# Mutating a minibinder against a bacterial DUF2442 protein

The target, a bacterial DUF2442 domain-containing protein: MYKGVIEVKPLEDFKLDLKFENGERRVFDLSRYLNKGKFAELKNMQMFNSARVAFDSVEWANGIDIDPETLYNESKCF

The starting design, a 91-residue helical minibinder: SARRMRVLEAVMRILKDRLDGVGLSEAHFSRAKRAYFRLYRAIKNLILSGRLTKEKIRENFDNFIRVLKENGAPQEMIDLAREGAEILIAQ

Modelled complex:
């Protein structure tokens, strides 16, 4: 089931506050990604805080992204 | 390049707006939207790595169009996807 992201807000401790187009709000924890390739650059808080919505997904200034289904399936309800 | 990324984003915005309005079943829509994001990610990564070619544009858009057809997208959507590919190829 497809759920696109319409809003993102970087939180503390490498978490993202996500709003999905179905009205759900969820928290995604990026911690497990921080040792994987270019995701390690997100340990820099300026880079982490660059998160923006791009085409139903979240994308950072260095060009990396996480697909909408991963964001939904691995996030938790408030 | 910055120019190619701006063109990609413009094309993908047009395709998103049309796809979101097509009225497919939830399952067909989900499959089409997965292909939509894969198309964006593939072309973006090729641009950012300097490896985008006309062949790669055609390959990726042909795959997206195949998924659209398999999931019942109307011809208007398919035609729009083809136009998007041509716009990118012309860059």
């Amino acid at each position: 089931m497809y759920k696109g992201v319409i809003e993102v807000k970087p939180l503390e401790d490498f978490k993202l506050d996500l709003k999905f187009e179905n009205g759900e709000r969820r928290v995604f924890d990026l911690s497990r990604y921080l040792n994987k390739g270019k995701f390690a650059e997100l340990k820099n808080m300026q880079m982490f805080n660059s998160a923006r919505v791009a085409f139903d997904s979240v994308e950072w200034a260095n060009g990396i992204d996480i697909d909408p289904e991963t964001l939904y399936n691995e996030s938790k309800c408030f | 390049s910055a120019r190619r990324m701006r063109v990609l984003e413009a094309v993908m915005r047009i395709l998103k707006d049309r796809l979101d309005g097509v009225g497919l079943s939830e399952a067909h829509f989900s499959r089409a939207k997965r292909a939509y994001f894969r198309l964006y990610r593939a072309i973006k990564n090729l641009i950012l790595s300097g490896r985008l070619t006309k062949e790669k544009i055609r390959e990726n858009f042909d795959n997206f169009i195949r998924v659209l057809k398999e999931n019942g997208a109307p011809q208007e959507m398919i035609d729009l996807a083809r136009e998007g590919a041509e716009i990118l190829i012309a860059q």

The site spans the target's N-terminus and a stretch of strands and loops from R52 to E69, mixing aromatic and acidic side chains. Residues belong to the binder unless identified as the target's. Every structure and outcome here comes from computer prediction, with nothing measured. Each variant is built on the running best and compared with it, beginning with the starting design.

## Variant 1

Problem: Is predicted binding lost with G21→S/Y36→P?

Solution: Yes, it declines. Position 21, in helix 1, makes no lasting contact either way. In helix 2, Y36 lies against target F55, and proline gives that up. S30 also loses its hydrogen bond to the target's Y2 backbone, and K33 its salt bridge to target D56. These losses may explain the decline.

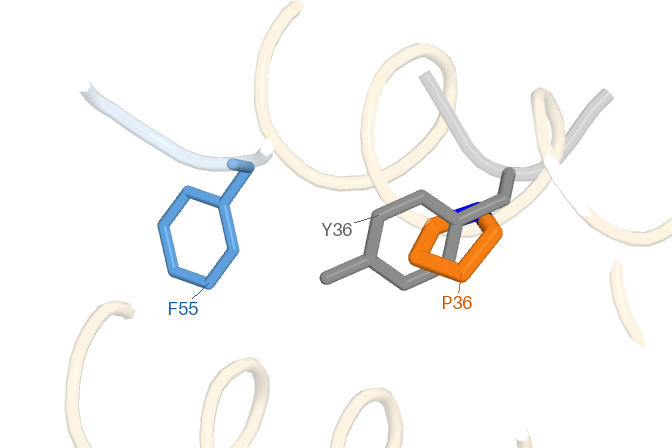
Y36→P near target F55, with the old side chain gray, the new one orange and target residues blue. In every panel, a dashed line is a polar contact in that particular model; a bond that most other predictions lack is treated as absent in the text.

## Variant 2

Problem: Rate F37→Y/R41→G as a modification to binding.

Solution: Very harmful, most likely, with no reliable pose predicted. In helix 2, F37 rests on target S57, D67 and P68, while R41 forms salt bridges with target D65 and D67. Tyrosine adds a hydroxyl to a packed ring and glycine removes the charged side chain; either could be responsible.

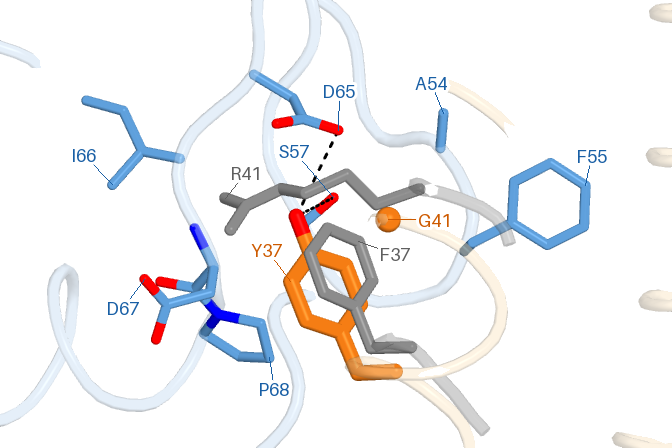
F37→Y/R41→G with target S57, D65, D67 and P68.

## Variant 3

Problem: True or false: K33→R/R34→K would boost predicted affinity.

Solution: False; it stays about level. R33 keeps the packing on target Y2 and the salt bridge to target D56, adding one to target E21. K34 pairs with target E69 as arginine did. Preserving the charges seems to preserve the interaction, and the starting design remains the running best.

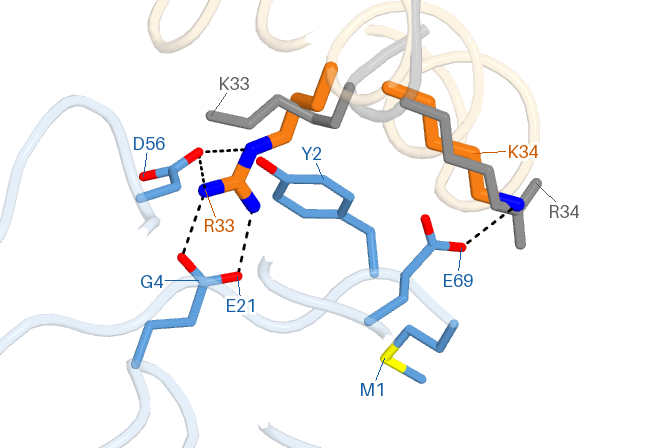
K33→R/R34→K with target Y2, E21, D56 and E69.

## Variant 4

Problem: Is modelled binding worse or better with K16→Y/F37→W/L48→V?

Solution: Worse. The binder takes a different pose, with none of the new residues in steady contact. K16's salt bridge to target D56 disappears, along with F37's packing and L48's faint touch on target G63. Tryptophan may be too bulky here, though the lost charge could matter too.

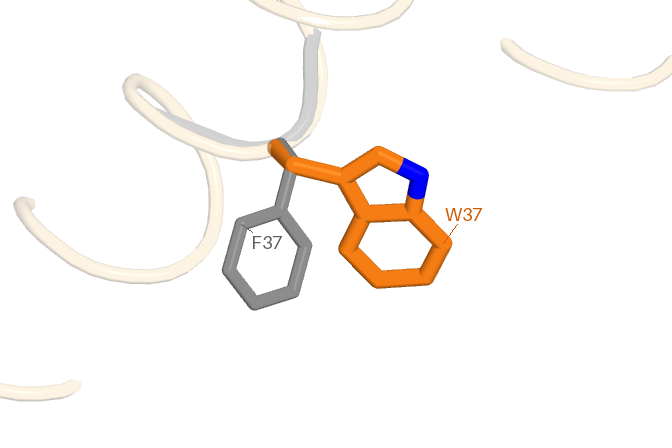
F37→W, with the designs superimposed and no target residue close enough to draw.

## Variant 5

Problem: How does E9→Y/F37→Y/K44→G alter the predicted interaction?

Solution: It is greatly diminished, and no convincing complex emerges. Besides altering the F37 ring, this removes the charge that pairs E9, in helix 1, with target R52. Glycine also cannot replace K44, which reaches from helix 2 to target E59, D65 and the G63 backbone.

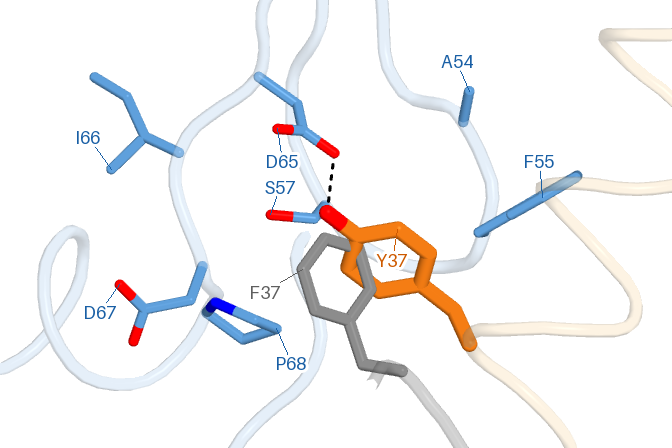
F37→Y with target F55, S57, D67 and P68.

## Variant 6

Problem: Does R13→Q/R41→F cost predicted binding?

Solution: Yes, it falls sharply, leaving the pose uncertain. R13 only grazes target F55, whereas R41 pairs with target D65 and D67. A phenyl ring cannot balance those carboxylates, making position 41 the likelier cause.

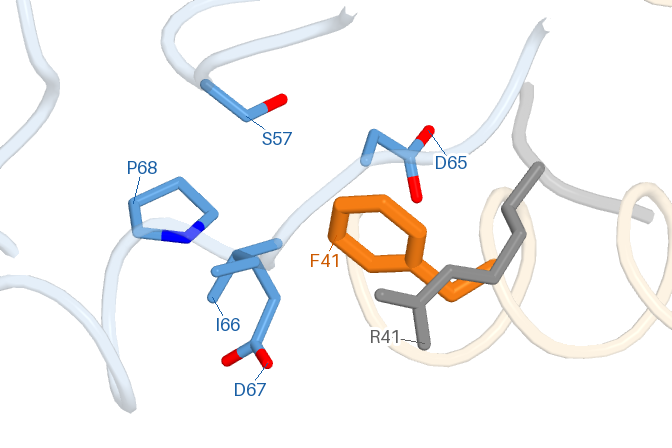
R41→F with target D65, I66 and D67.

## Variant 7

Problem: How would you rate K16→R/K33→I for binding?

Solution: Very harmful, most likely; the binder cannot be placed reliably. Both lysines form salt bridges with target D56, and K33 also lies against target Y2. Arginine keeps a charge, but isoleucine is short and neutral. Since variant 3 tolerates arginine at 33, that position may need length and positive charge.

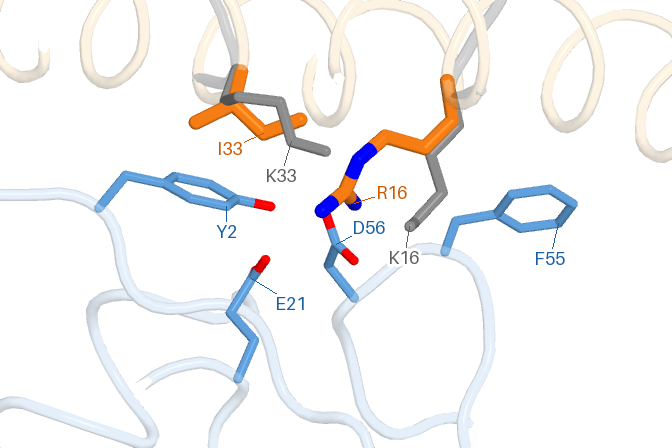
K16→R/K33→I overlaid on the earlier pose, with target Y2, F55 and D56.

## Variant 8

Problem: True or false: S30→I/R41→H is expected to raise affinity.

Solution: False; predicted affinity goes down. I30 trades a hydrogen bond to the target's Y2 backbone for packing on that residue. H41 hydrogen-bonds to target D65, but arginine's salt bridges are gone. New contacts from E26 and F29 to the target's N-terminus apparently cannot compensate.

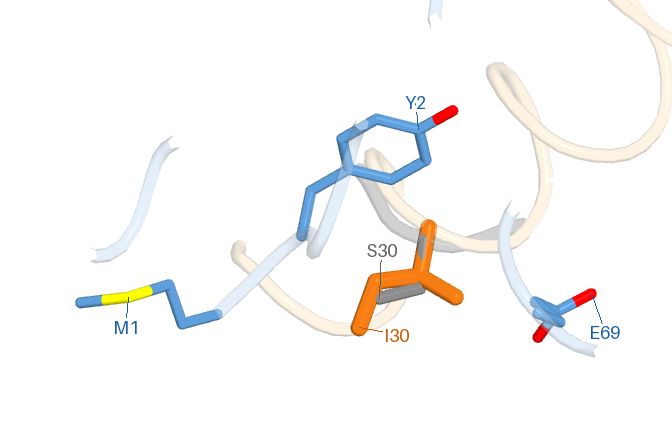
S30→I with target M1, Y2 and E69.

## Variant 9

Problem: Is predicted binding worse or better with M12→I/F29→R/R34→N?

Solution: Much better. I12 keeps methionine's packing on target F55. In helix 2, R29 forms a salt bridge with target E21, where phenylalanine had no lasting contact. N34 swaps a salt bridge to target E69 for a hydrogen bond and settles against target Y2.

Elsewhere, R13 now leans on target F55, Y36 eases off it, and E9 loses its pairing with target R52. The mutations share the credit, and all enter the running best.

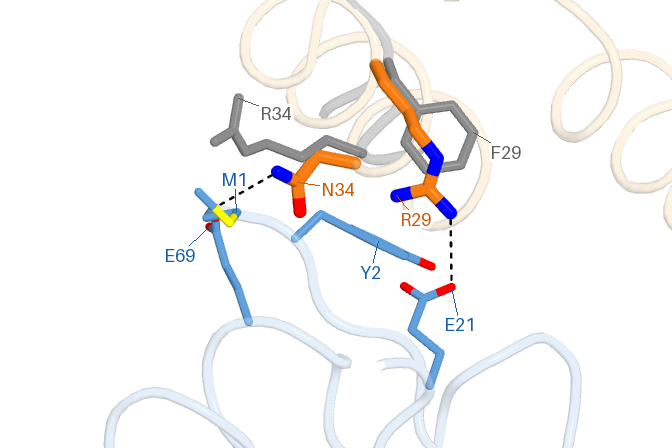
F29→R/R34→N with target M1, Y2, E21 and E69.

## Variant 10

Problem: What does R38→M/I78→V do to the modelled interaction?

Solution: It enhances it. R38, in helix 2, has no steady partner, but methionine packs against target D67, perhaps extending the contact surface. N34 shifts its packing from target Y2 to E69. Position 78, in helix 4, makes no lasting contact, so any contribution is probably indirect. Both mutations carry forward.

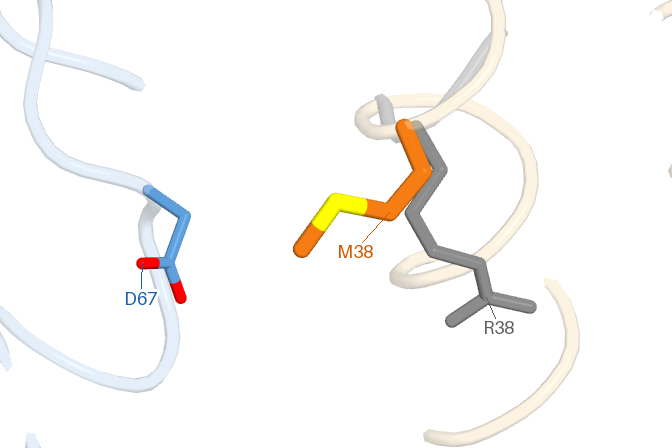
R38→M with target D67.

## Variant 11

Problem: Is binding expected to suffer with R4→L/R31→N/F64→Y?

Solution: Yes, severely. These positions, in helices 1, 2 and 3, have no steady target contact before or after, so their own contacts offer no explanation. Elsewhere, K16, E26 and R29 lose salt bridges to target D56, K3 and E21, respectively, although K33 gains one to target E21 and packing on target Y2 increases.

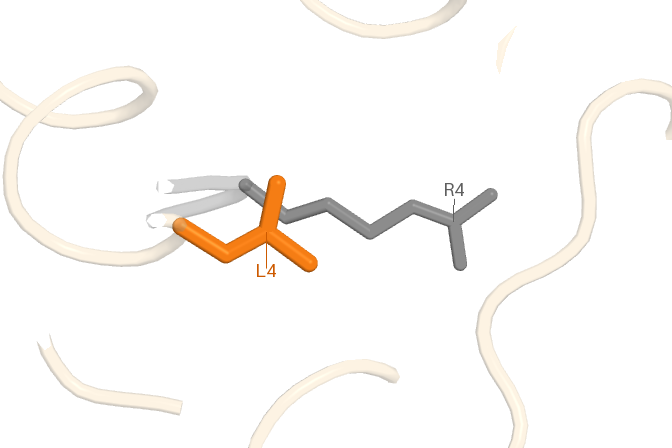
R4→L, with no target residue close enough to draw.

## Variant 12

Problem: Rate the effect of G21→S/A42→S on binding.

Solution: Neutral, most likely. Neither position holds a contact with the target, and small serines plausibly fit both. This hints that G21→S is not the main problem in variant 1. The running best stays as it is.

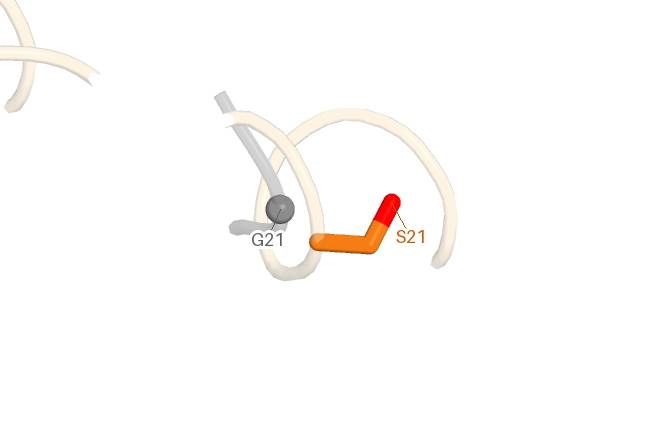
G21→S, with no target residue near enough to show.

## Variant 13

Problem: True or false: Y40→W/R41→L would strengthen modelled binding.

Solution: False; it drops steeply, with no dependable pose. Y40, in helix 2, rests on target F55 and hydrogen-bonds to target E59. Tryptophan is larger and lacks that hydroxyl, while leucine offers no charge to target D65 and D67. Either mismatch could contribute.

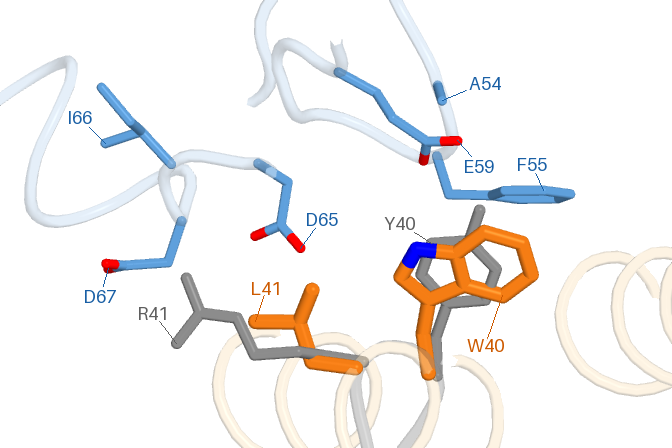
Y40→W/R41→L overlaid on the earlier pose, with target F55, E59, D65 and D67.

## Variant 14

Problem: Does V22→A/Y36→P make predicted binding worse or better?

Solution: Better, although neither new residue holds a target contact. E9 regains its salt bridge to target R52, while nearing the like-charged target E59, and K16 packs against target F55. Salt bridges from E26, R29 and K33 to target K3, E21 and D56, respectively, are lost, so the contacts do not clearly explain the gain.

Unlike in variant 1, Y36 here only brushes the target, which may make it cheaper to replace. Proline usually strains a helix, and the accompanying mutation differs too, so its own effect is unknown. Both mutations join the running best.

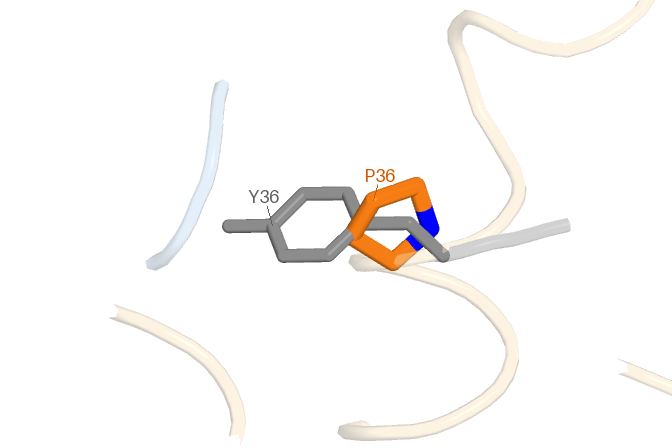
Y36→P, with the designs superimposed and no target residue close enough to draw.

## Variant 15

Problem: State how E9→R/R41→F changes the predicted interaction.

Solution: It is greatly weakened, and the binder adopts another pose. Position 9 leaves target R52 for target Y2, F55, P68 and E69. F41 merely skims target D56, abandoning target D65 and D67. Reversing one charge and removing another probably undoes the original alignment.

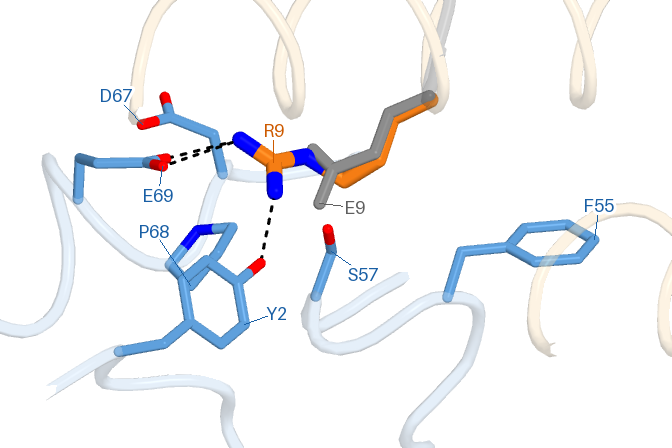
E9→R, with the designs superimposed, beside target Y2, F55, P68 and E69.

## Variant 16

Problem: Is modelled binding lost with R29→K/N34→R?

Solution: Yes, it declines. K29 loses arginine's light touch on target M1. R34 keeps the packing on target Y2 and restores a salt bridge to target E69. However, S30 and K33 slip off target M1, and F37 trades target F55 for D67. That altered packing may outweigh the added charge pair.

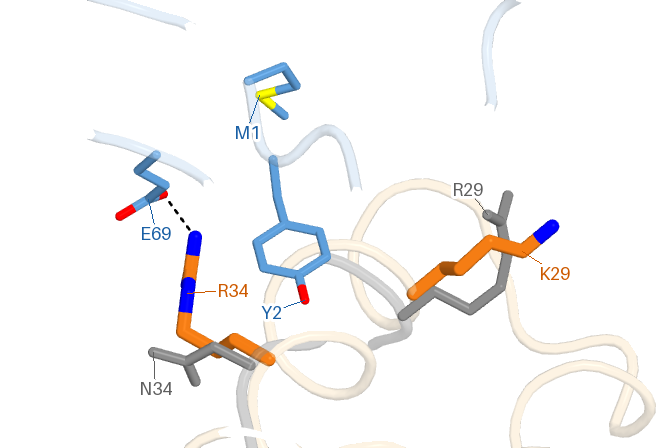
R29→K/N34→R with target M1, Y2 and E69.

## Variant 17

Problem: Rate K16→M/F37→M as a change to binding.

Solution: Very harmful, most likely. M16 still rests on target F55 but cannot pair with target D56. M37 touches target Y2 and P68, giving up the ring's contacts with target F55, S57 and D65. R41 also loses its salt bridge to target D67. Greasy side chains alone seem a poor substitute for a charge and a flat ring.

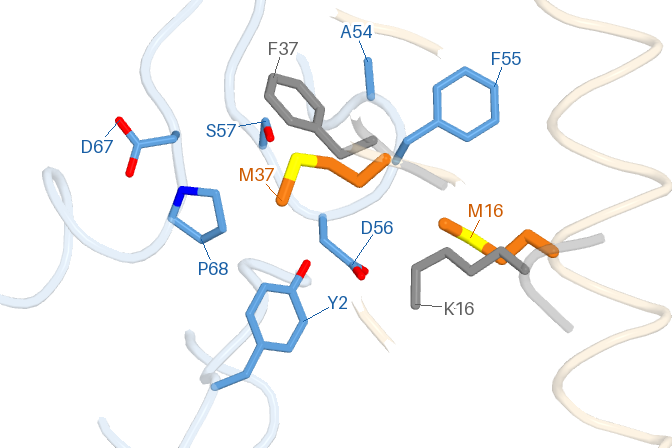
K16→M/F37→M with target Y2, F55, D56, S57 and P68.

## Variant 18

Problem: True or false: I12→Y/S30→G/R41→V would improve computed affinity.

Solution: False; it plunges, and no trustworthy pose remains. Tyrosine may crowd the contact between I12 and target F55, and glycine removes the side chain that meets target M1. Valine leaves target D65 and D67 without R41's charge, a recurring suspect.

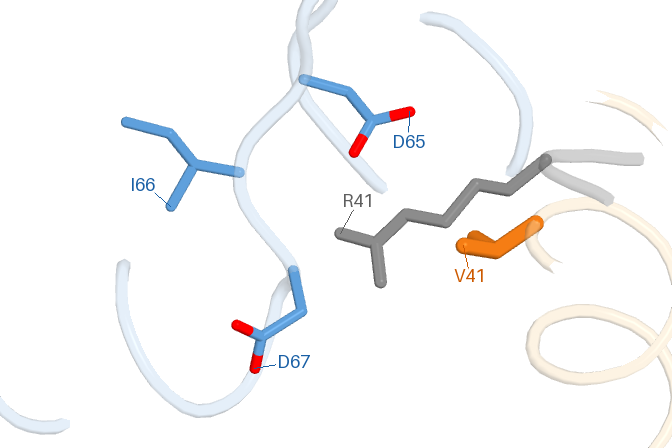
R41→V with target D65, I66 and D67.

## Variant 19

Problem: Is binding expected to be worse or better with F37→M/Y40→H/R41→D?

Solution: Far worse, with no credible pose predicted. Methionine replaces the F37 ring, and histidine shortens the side chain that reaches target A54, F55 and E59. Aspartate would put a negative charge beside target D65 and D67, where repulsion is likely.

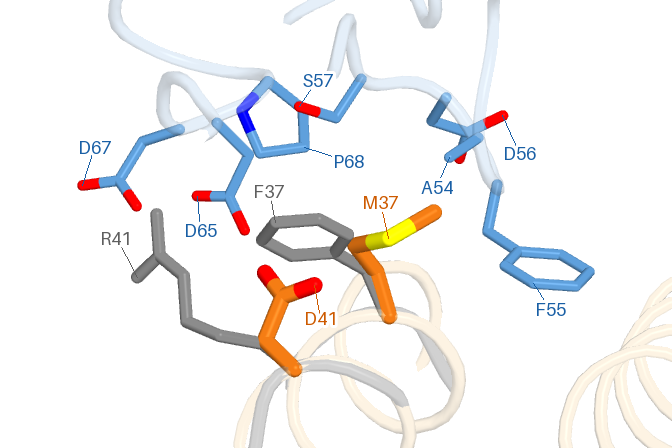
F37→M/R41→D overlaid on the earlier pose, with target F55, S57, D65, D67 and P68.

## What this target wants

The overall best is variant 14, which carries M12→I/V22→A/F29→R/R34→N/Y36→P/R38→M/I78→V. It has a confidently modelled interface and is predicted to bind far better than the starting design.

Its sequence: SARRMRVLEAVIRILKDRLDGAGLSEAHRSRAKNAPFMLYRAIKNLILSGRLTKEKIRENFDNFIRVLKENGAPQEMVDLAREGAEILIAQ

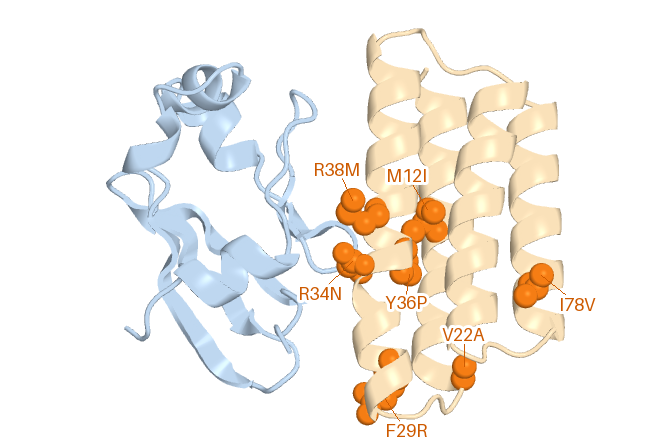
The final complex, with the target pale blue, the binder pale orange and side chains that differ from the start as orange spheres.

The predictions favor an aromatic center on helix 2, with positive charges facing the target's acidic residues. Phenylalanine at 37 covers target F55, S57, D65 and P68, and tyrosine at 40 combines packing on target F55 with a hydrogen bond to target E59. Arginine at 41 pairs with target D65 and D67, and lysine at 44 with target E59 and D65. Every variant replacing one of these fares worse, though always alongside other mutations.

Helix 1 surrounds target F55 with I12, R13 and K16, while K16 pairs with target D56 and E9 with target R52. At the target's N-terminus, the predictions favor small polar S30 and N34 alongside a long positive side chain at 33, which also reaches target E21. The mutations at 22, 29, 36, 38 and 78 belong to improved combinations but hold no steady contacts in the final complex.

The predictions argue against neutral or acidic residues at 41, uncharged ones at 16 or 33, and reshaping the rings at 37 and 40. They also discourage assuming that an added salt bridge will help, or that a position without target contacts is free to change.